# Substitutions at a nanobody interface with a Metakinetoplastina DNA-binding domain protein

## The starting interface

The starting design was a nanobody set against the helices and an adjoining loop of a double-stranded DNA-binding domain containing protein from Metakinetoplastina. All structures and outcomes described here reflect computational predictions, and none was measured in a laboratory.

Target sequence, possibly one domain of the protein: MSRVPISEEQAQQMLMKQQAQQDRVDAMNEQREGLLRAFVTAEGRERLKRIEQVKVERAQAVESYIIQSVRQGKLQPPVTDETVREILSQLASQGVEAKSSITFARKRMDDDW

Starting nanobody: EVQLVESGGGVVQPGGSLRLSCAASGFTFSRALMEWVRQAPGKGPEWVSSIFNLGRVKLYADSVKGRFTISRDNSKNTLYLQMNSLRPEDTALYYCARGKLSLFISDGDDFDYSSQGTLVTVSS

In silico complex, binder last:
Amino acid sequence: MSRVPISEEQAQQMLMKQQAQQDRVDAMNEQREGLLRAFVTAEGRERLKRIEQVKVERAQAVESYIIQSVRQGKLQPPVTDETVREILSQLASQGVEAKSSITFARKRMDDDW
Amino acid sequence: EVQLVESGGGVVQPGGSLRLSCAASGFTFSRALMEWVRQAPGKGPEWVSSIFNLGRVKLYADSVKGRFTISRDNSKNTLYLQMNSLRPEDTALYYCARGKLSLFISDGDDFDYSSQGTLVTVSS
Repeated sequence: MSRVPISEEQAQQMLMKQQAQQDRVDAMNEQREGLLRAFVTAEGRERLKRIEQVKVERAQAVESYIIQSVRQGKLQPPVTDETVREILSQLASQGVEAKSSITFARKRMDDDW
Repeated sequence: EVQLVESGGGVVQPGGSLRLSCAASGFTFSRALMEWVRQAPGKGPEWVSSIFNLGRVKLYADSVKGRFTISRDNSKNTLYLQMNSLRPEDTALYYCARGKLSLFISDGDDFDYSSQGTLVTVSS
């Protein structure tokens, strides 16, 4: 596929936009990690890291719930490993019909439900 | 059919205590996030407290922290609210509900509230 060369000004603007976006993502990740260190015990953070390696979306949901709940005063730091486990247990119980392997198989293209 | 039946309300003086109960049926109680909600005369519903399925994570509104204690007995399908140091502003119709974590996607039990509740009146 032939490509039209972009000007040096366009290329420089694209690079500046990419750097600004990456800087913003990096800052958000650093803030998130800092909040978790402040709010969650080392054992609790280790558990979240183990879950992240298998189910990143679940770990991120629990982390977001913890951060929001501490900021709202609903949870008191330090959030212990036991509390992290119970939040994970509640998430699993809410998705009991969505058991990991069985739910994925049964959701096999029943888009209406 | 989901059924939630509250009891234990009554009239007490300021500083008094009451214990509310909520008997649950029609769903797996031991898996449910359970909540207490109250509605004072002329006001909208106010969330009071939540308790997770295993009973260790308990959440409280700032207005009741240190005075109210939520608990559950999964073997009896019963939710409790111990209310101490009651104040006139705690006067309300109290009802229990099956809740859902707001930040999680669920395959989706409906949220259910009792229509009856139990009345708590705190007055001299």

Residues are numbered sequentially along each chain, not by an antibody convention. Binder Phe52 lay against target Tyr65, Glu86, Ile87 and Gln90, and binder residues 53, 54, 56 and 57 followed the target surface from Thr83 to Ser93. Binder Arg31 met target Gln90 and Ser93. In the binder's third complementarity-determining region (CDR3), Leu101, Leu103 and Phe104 together covered target Ser64, Tyr65, Gln90, Leu91 and Gln94. Binder Trp47, Leu59 and Lys65 reached the target loop from Gly73 to Leu75.

All substitutions were in the binder. Each design was built on and compared with the baseline, meaning the best design up to that point.

## The surface around target Tyr65 and Gln90

Leu101Ile was predicted to bind better than the starting design. Isoleucine preserved the packing against target Tyr65 and Gln90 and the backbone hydrogen bond to Gln94, while its side chain exchanged Gln94 for Leu91. Branching closer to the backbone may have suited this hydrophobic patch, although the pose also moved and binder Asn53 lost its hydrogen bond to target Ser93. This design became the baseline.

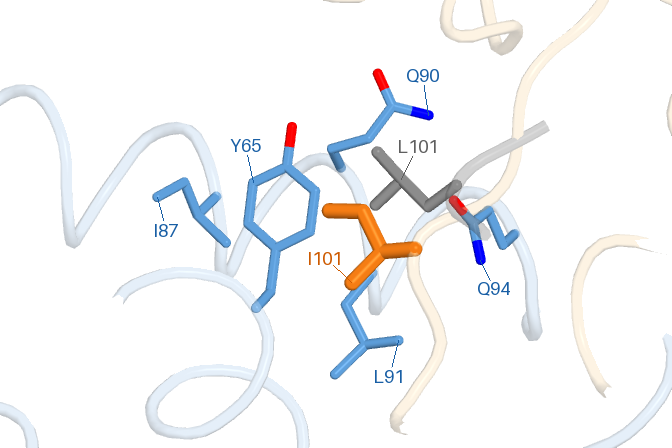
Leu101Ile beside target Tyr65, Ile87, Gln90, Leu91 and Gln94, with the old side chain in gray, the new one in orange and target residues in blue. Throughout, dashed lines are the polar contacts of just the one model drawn; the text counts only contacts that most of the models share.

Phe52Trp+Asn53Lys was a far poorer predicted binder. In the baseline, binder Phe52 had rested on target Tyr65, Glu86, Ile87 and Gln90, and binder Asn53 on Gln90. The variant could not be placed reliably, so crowding by the two larger side chains was only a possible explanation.

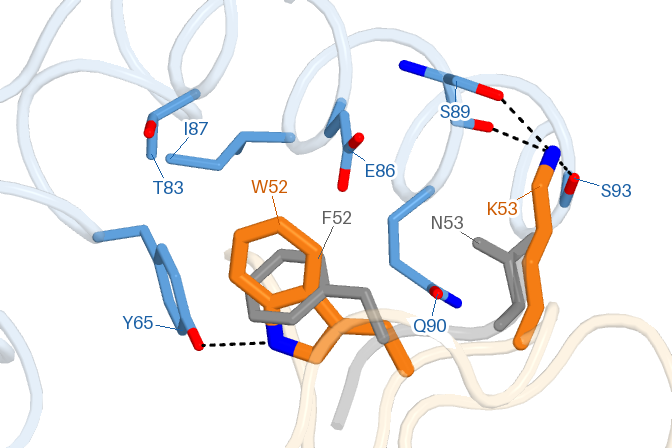
Phe52Trp+Asn53Lys with target Tyr65, Glu86, Ile87, Gln90 and Ser93.

With Leu33Asn+Arg56Phe, the modelled interface deteriorated sharply. The substitutions removed a leucine that had touched target Gln90 and an arginine that had formed a salt bridge with target Glu86. No dependable binding arrangement emerged, and the two effects could not be separated.

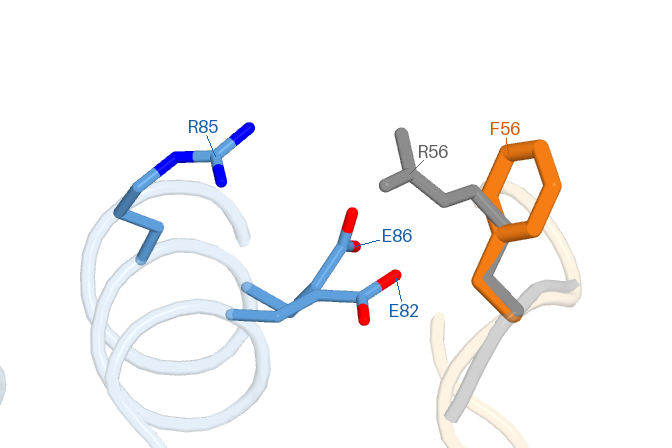
Arg56Phe, laid onto the earlier pose, near target Glu82, Arg85 and Glu86.

Ile101Phe was predicted to be damaging. The ring contacted target Tyr65, Ile87 and Leu91 but gave up isoleucine's packing against Gln90 and its backbone hydrogen bond to Gln94. Binder Arg56 also lost its salt bridge to target Glu86. The larger side chain probably displaced the loop, at a cost that hydrophobic contact did not repay.

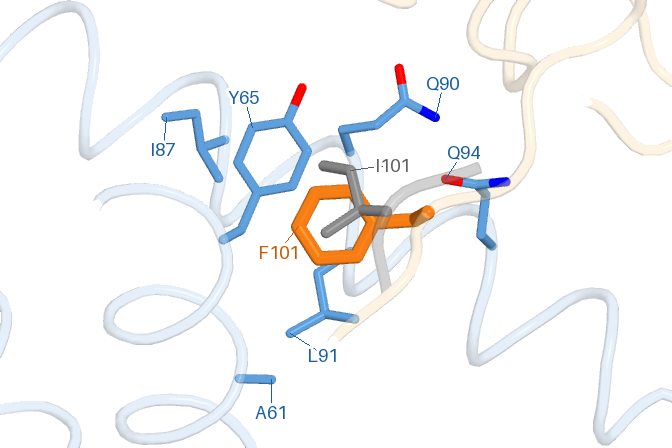
Ile101Phe among target Ala61, Tyr65, Ile87, Gln90, Leu91 and Gln94.

The predicted effect of Arg31Trp was negative. Arginine had made backbone hydrogen bonds to target Gln90 and Ser93. Tryptophan kept only the first and spread across target Ser93, Val96 and Glu97. The added packing apparently did not offset the lost bond or the loss of a positive charge near an acidic residue.

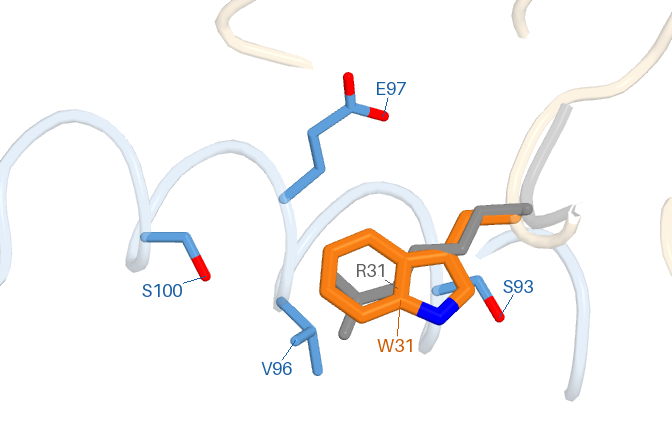
Arg31Trp beside target Ser93, Val96, Glu97 and Ser100.

## Along the target helix from Glu86 to Gln94

Asn53Ala+Leu54Ser was predicted to be advantageous. Binder Leu54 had only grazed target Glu86 and Ser89, whereas serine formed a hydrogen bond to Glu86. Alanine gave up asparagine's contacts with target Gln90, and in the shifted pose binder Leu33 replaced Arg31 as a backbone hydrogen-bond partner of that glutamine. A small hydroxyl group plausibly suited the carboxylate better than leucine had, but neither substitution was tested alone. Both joined Ile101 in the baseline.

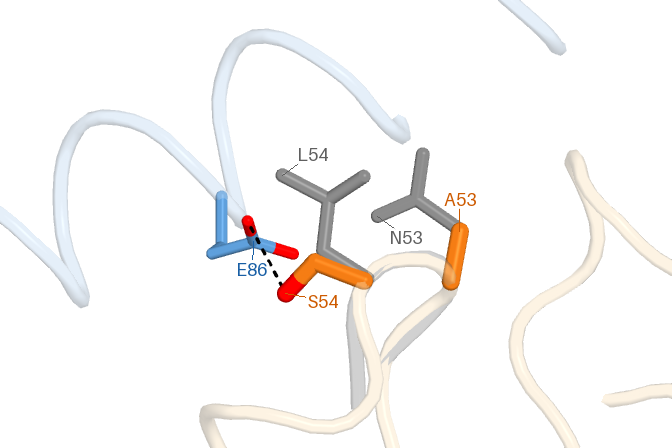
Asn53Ala+Leu54Ser near target Glu86, with the old binder laid onto the new pose.

Ser50Asn+Lys100Ser was predicted to bind worse. Binder position 50 made only marginal contact with either side chain. Binder Lys100 had lain against target Gln94, which the shorter serine scarcely reached, and this loss may have contributed.

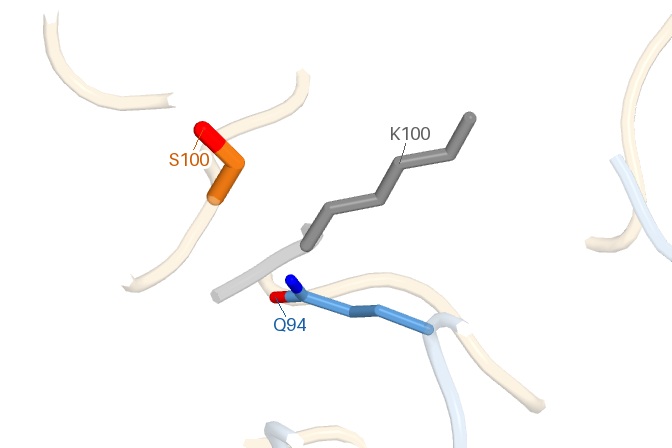
Lys100Ser beside target Gln94.

For Leu33His+Ser54Ile, the predicted effect was strongly negative. Isoleucine could not supply serine's side-chain hydrogen bond to target Glu86, and histidine put a polar ring where leucine had met target Gln90. Either could have mattered, but the complex was too uncertain for new contacts to be assigned.

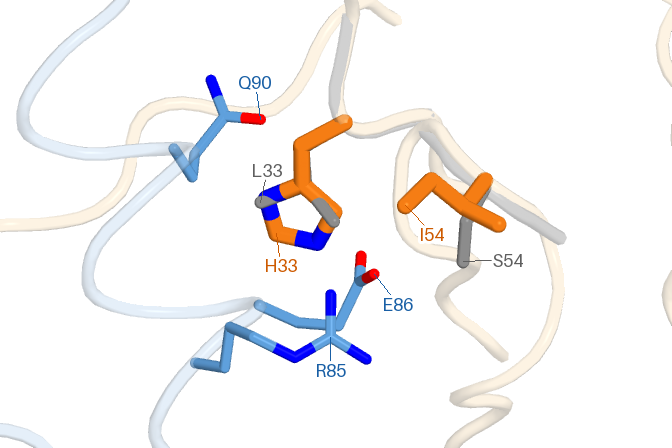
Leu33His+Ser54Ile, laid onto the earlier pose, with target Arg85, Glu86 and Gln90.

Ile101Phe, now made alongside Ala53 and Ser54, was again a poorer predicted binder. Phenylalanine touched the same target residues as isoleucine (Tyr65, Ile87, Gln90 and Leu91), yet the backbone hydrogen bond to Gln94 disappeared. Its loss in both backgrounds suggested that the ring fitted only at the expense of backbone geometry.

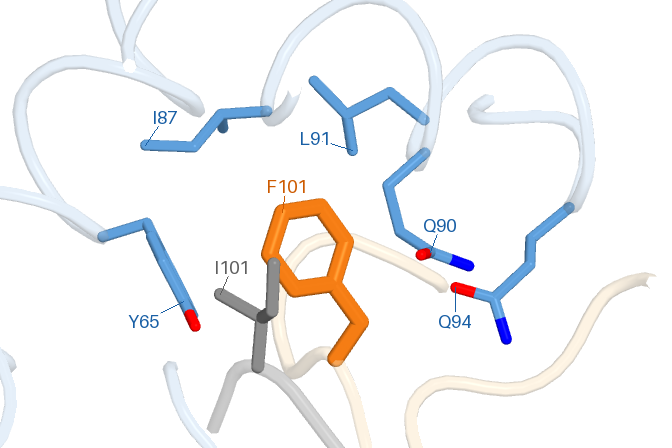
Ile101Phe among target Tyr65, Ile87, Gln90, Leu91 and Gln94, with the old binder laid onto the new pose.

With Phe52His+Ile105Gln, the modelled interface deteriorated. Histidine retained target Ile87 and Gln90 but no longer lay against Glu86, and glutamine lost isoleucine's faint contact with target Gln68. Given its central location, the smaller, more polar ring was the likelier cause, though it was not isolated.

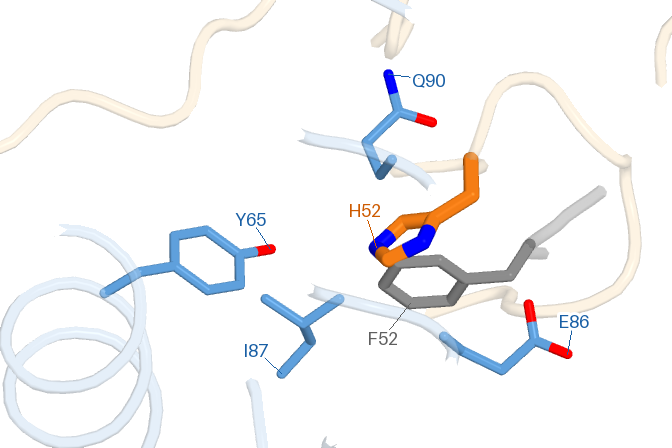
Phe52His against target Tyr65, Glu86, Ile87 and Gln90.

## The acidic edge at target Glu82 and Glu86

Arg56Ile was predicted to be tolerated, without enough change to replace the baseline. In this background the arginine only brushed target Glu82, and isoleucine settled more closely against the same residue. The charge at binder position 56 therefore seemed dispensable in this pose.

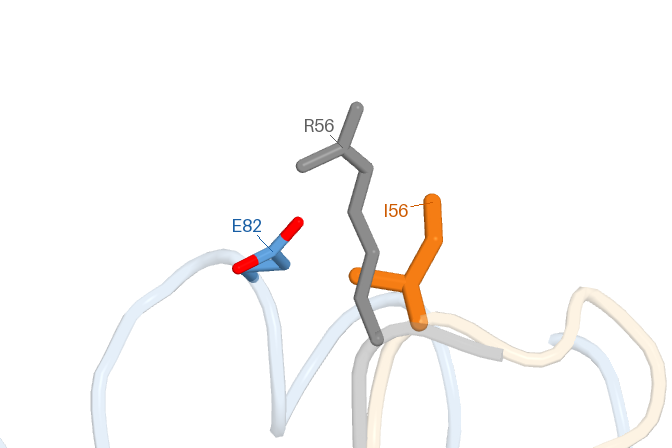
Arg56Ile beside target Glu82.

Phe52Tyr+Val57Gln was predicted to bind worse. Tyrosine preserved phenylalanine's contacts and added packing and a hydrogen bond to target Tyr65. Glutamine, however, only skimmed the surface, where valine had rested on target Glu82, Thr83 and Glu86. The lost packing or the cost of accommodating the hydroxyl may have outweighed the new bond.

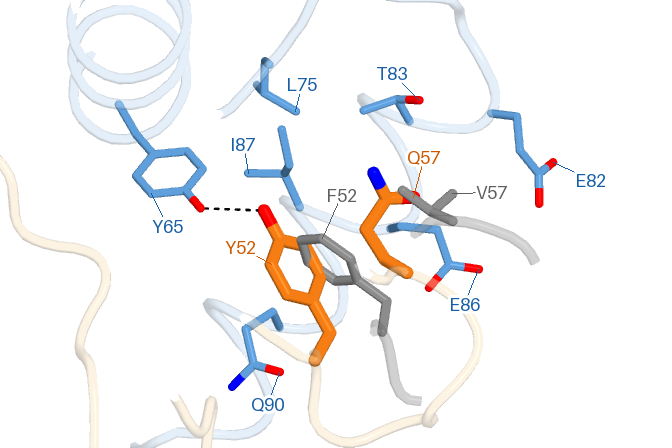
Phe52Tyr+Val57Gln with target Tyr65, Glu82, Thr83, Glu86, Ile87 and Gln90.

Val57Glu+Phe104Gln left predicted binding about the same and was not carried forward. Glutamate kept only target Glu86 among valine's partners, and binder position 104 had no persistent contact before or after. An acid beside Glu86 would ordinarily be unfavorable. New packing of binder Phe52 against target Tyr65 and of binder Arg31 against target Ser93 may have compensated.

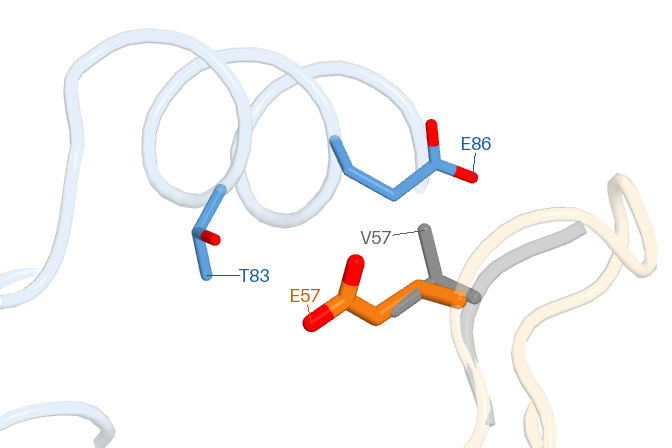
Val57Glu near target Thr83 and Glu86, with the old binder laid onto the new pose.

## From target Gln90 across to the Ala61 helix

Leu33Asn+Phe104His was a poorer predicted binder. Asparagine retained leucine's packing and backbone hydrogen bond with target Gln90, and binder position 104 still lacked a steady partner. The pose moved, but the contacts did not explain the decline.

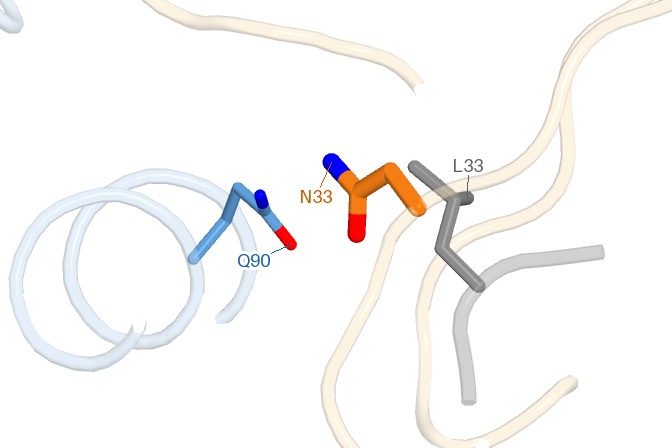
Leu33Asn beside target Gln90.

The predicted effect of Ala32Glu+Leu103His was neutral, and the baseline was retained. Glutamate formed a hydrogen bond to target Gln90, which alanine had hardly reached, and binder Gly99 gained a backbone hydrogen bond to target Gln94. Histidine sat more loosely on target Ala61 than leucine had, so gains and losses may have cancelled.

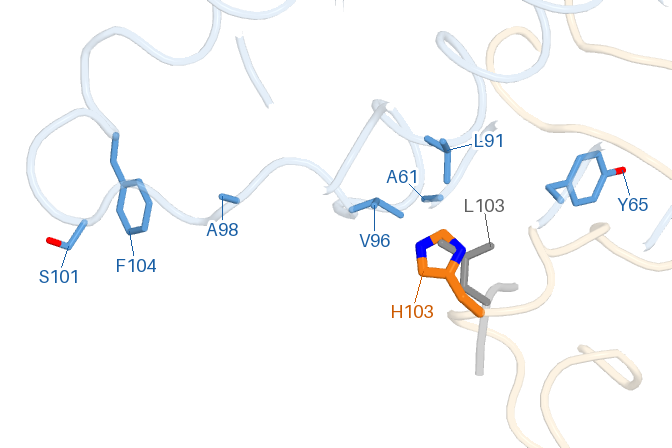
Leu103His near target Ala61, Tyr65, Leu91 and Val96.

Phe52Ser+Phe104Tyr was predicted to be severely damaging, and its position on the target was left unresolved. Binder Phe104 had made no lasting contact in the baseline, whereas Phe52 had covered target Glu86, Ile87 and Gln90. Removal of that central ring was thus the more plausible cause.

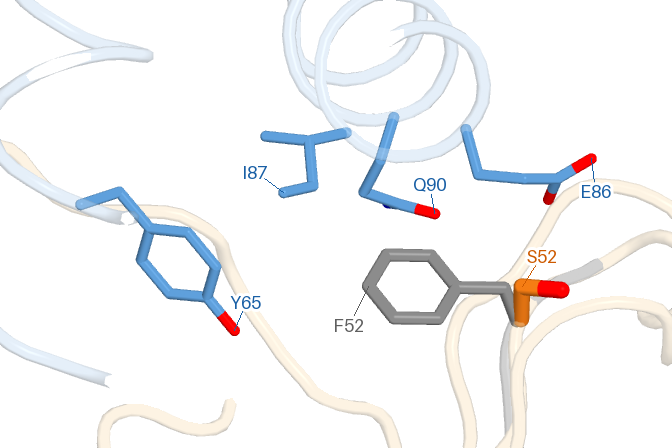
Phe52Ser, laid onto the earlier pose, with target Tyr65, Glu86, Ile87 and Gln90.

Arg56Trp+Ile101Val was predicted to bind worse. Tryptophan found no stable partner in place of arginine's slight contact with target Glu82. Valine kept the backbone hydrogen bond to target Gln94 and the packing against Tyr65, Ile87 and Gln90, but fell short of Leu91. This suggested a role for isoleucine's additional carbon, although the tryptophan could also have contributed.

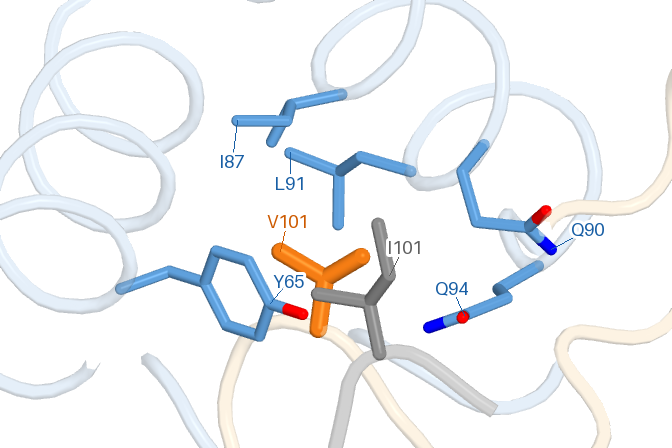
Ile101Val among target Tyr65, Ile87, Gln90, Leu91 and Gln94.

With Val57Leu+Leu103Gln, the modelled interface improved, and both substitutions were kept. Glutamine maintained the contact with target Ala61 and extended to Gln60, while binder Leu57 retained target Glu86 but not Glu82 or Thr83. As the pose adjusted, binder Phe52 regained target Tyr65, and binder Arg31 and Ala53 replaced Leu33 in backbone hydrogen bonding to target Gln90. The predicted gain may have come from this reseating or from glutamine's fit to a partly polar surface, and could not be assigned to either substitution.

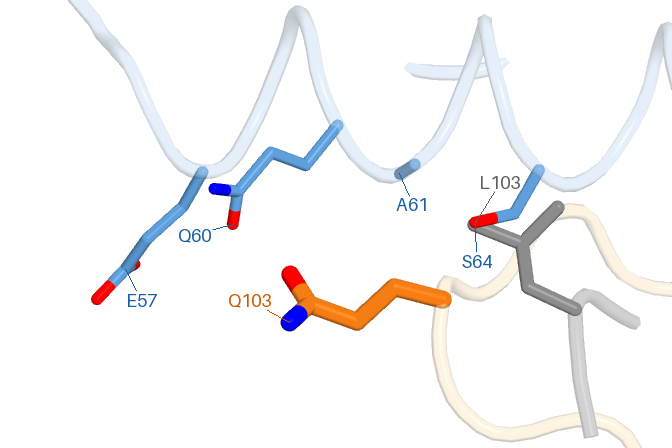
Leu103Gln near target Glu57, Gln60, Ala61 and Ser64, with the old binder laid onto the new pose.

## The interface as a whole

The best design of the series carried Asn53Ala+Leu54Ser+Val57Leu+Leu101Ile+Leu103Gln. It was predicted to bind far better than the starting design, and its interface was modelled with confidence.

Final nanobody: EVQLVESGGGVVQPGGSLRLSCAASGFTFSRALMEWVRQAPGKGPEWVSSIFASGRLKLYADSVKGRFTISRDNSKNTLYLQMNSLRPEDTALYYCARGKISQFISDGDDFDYSSQGTLVTVSS

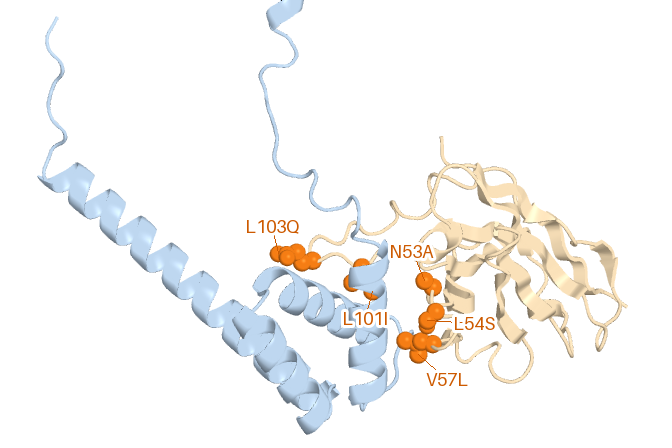
The whole final complex, with the target in pale blue, the binder in pale orange and side chains that differ from the start as orange spheres.

The predictions favored a hydrophobic center in which binder Phe52 and Ile101 shared target Tyr65, Ile87 and Gln90. Of the residues tried at binder position 101, only isoleucine both reached target Leu91 and kept the backbone hydrogen bond to Gln94. Every design that replaced binder Phe52 or Leu33 was a poorer predicted binder, although each also carried a second substitution.

Around that center, the favored design combined small and polar residues. Binder Arg31 and Ala53 made backbone hydrogen bonds to target Gln90, binder Ser54 hydrogen-bonded to target Glu86, and binder Gln103 met target Gln60 and Ala61. Salt bridges linked binder Glu35 to target Lys74 and binder Arg56 to target Glu86, against which binder Leu57 also rested. Binder positions 56, 57, 103 and 104 each accepted some change in chemistry.

For this target, the predictions therefore favored a binder with phenylalanine at 52, isoleucine at 101, leucine at 33 and a small pair at 53 and 54 that offered a hydrogen bond to target Glu86. They argued against an aromatic ring at binder position 31 or 101, and against changing the size or polarity of the ring at 52.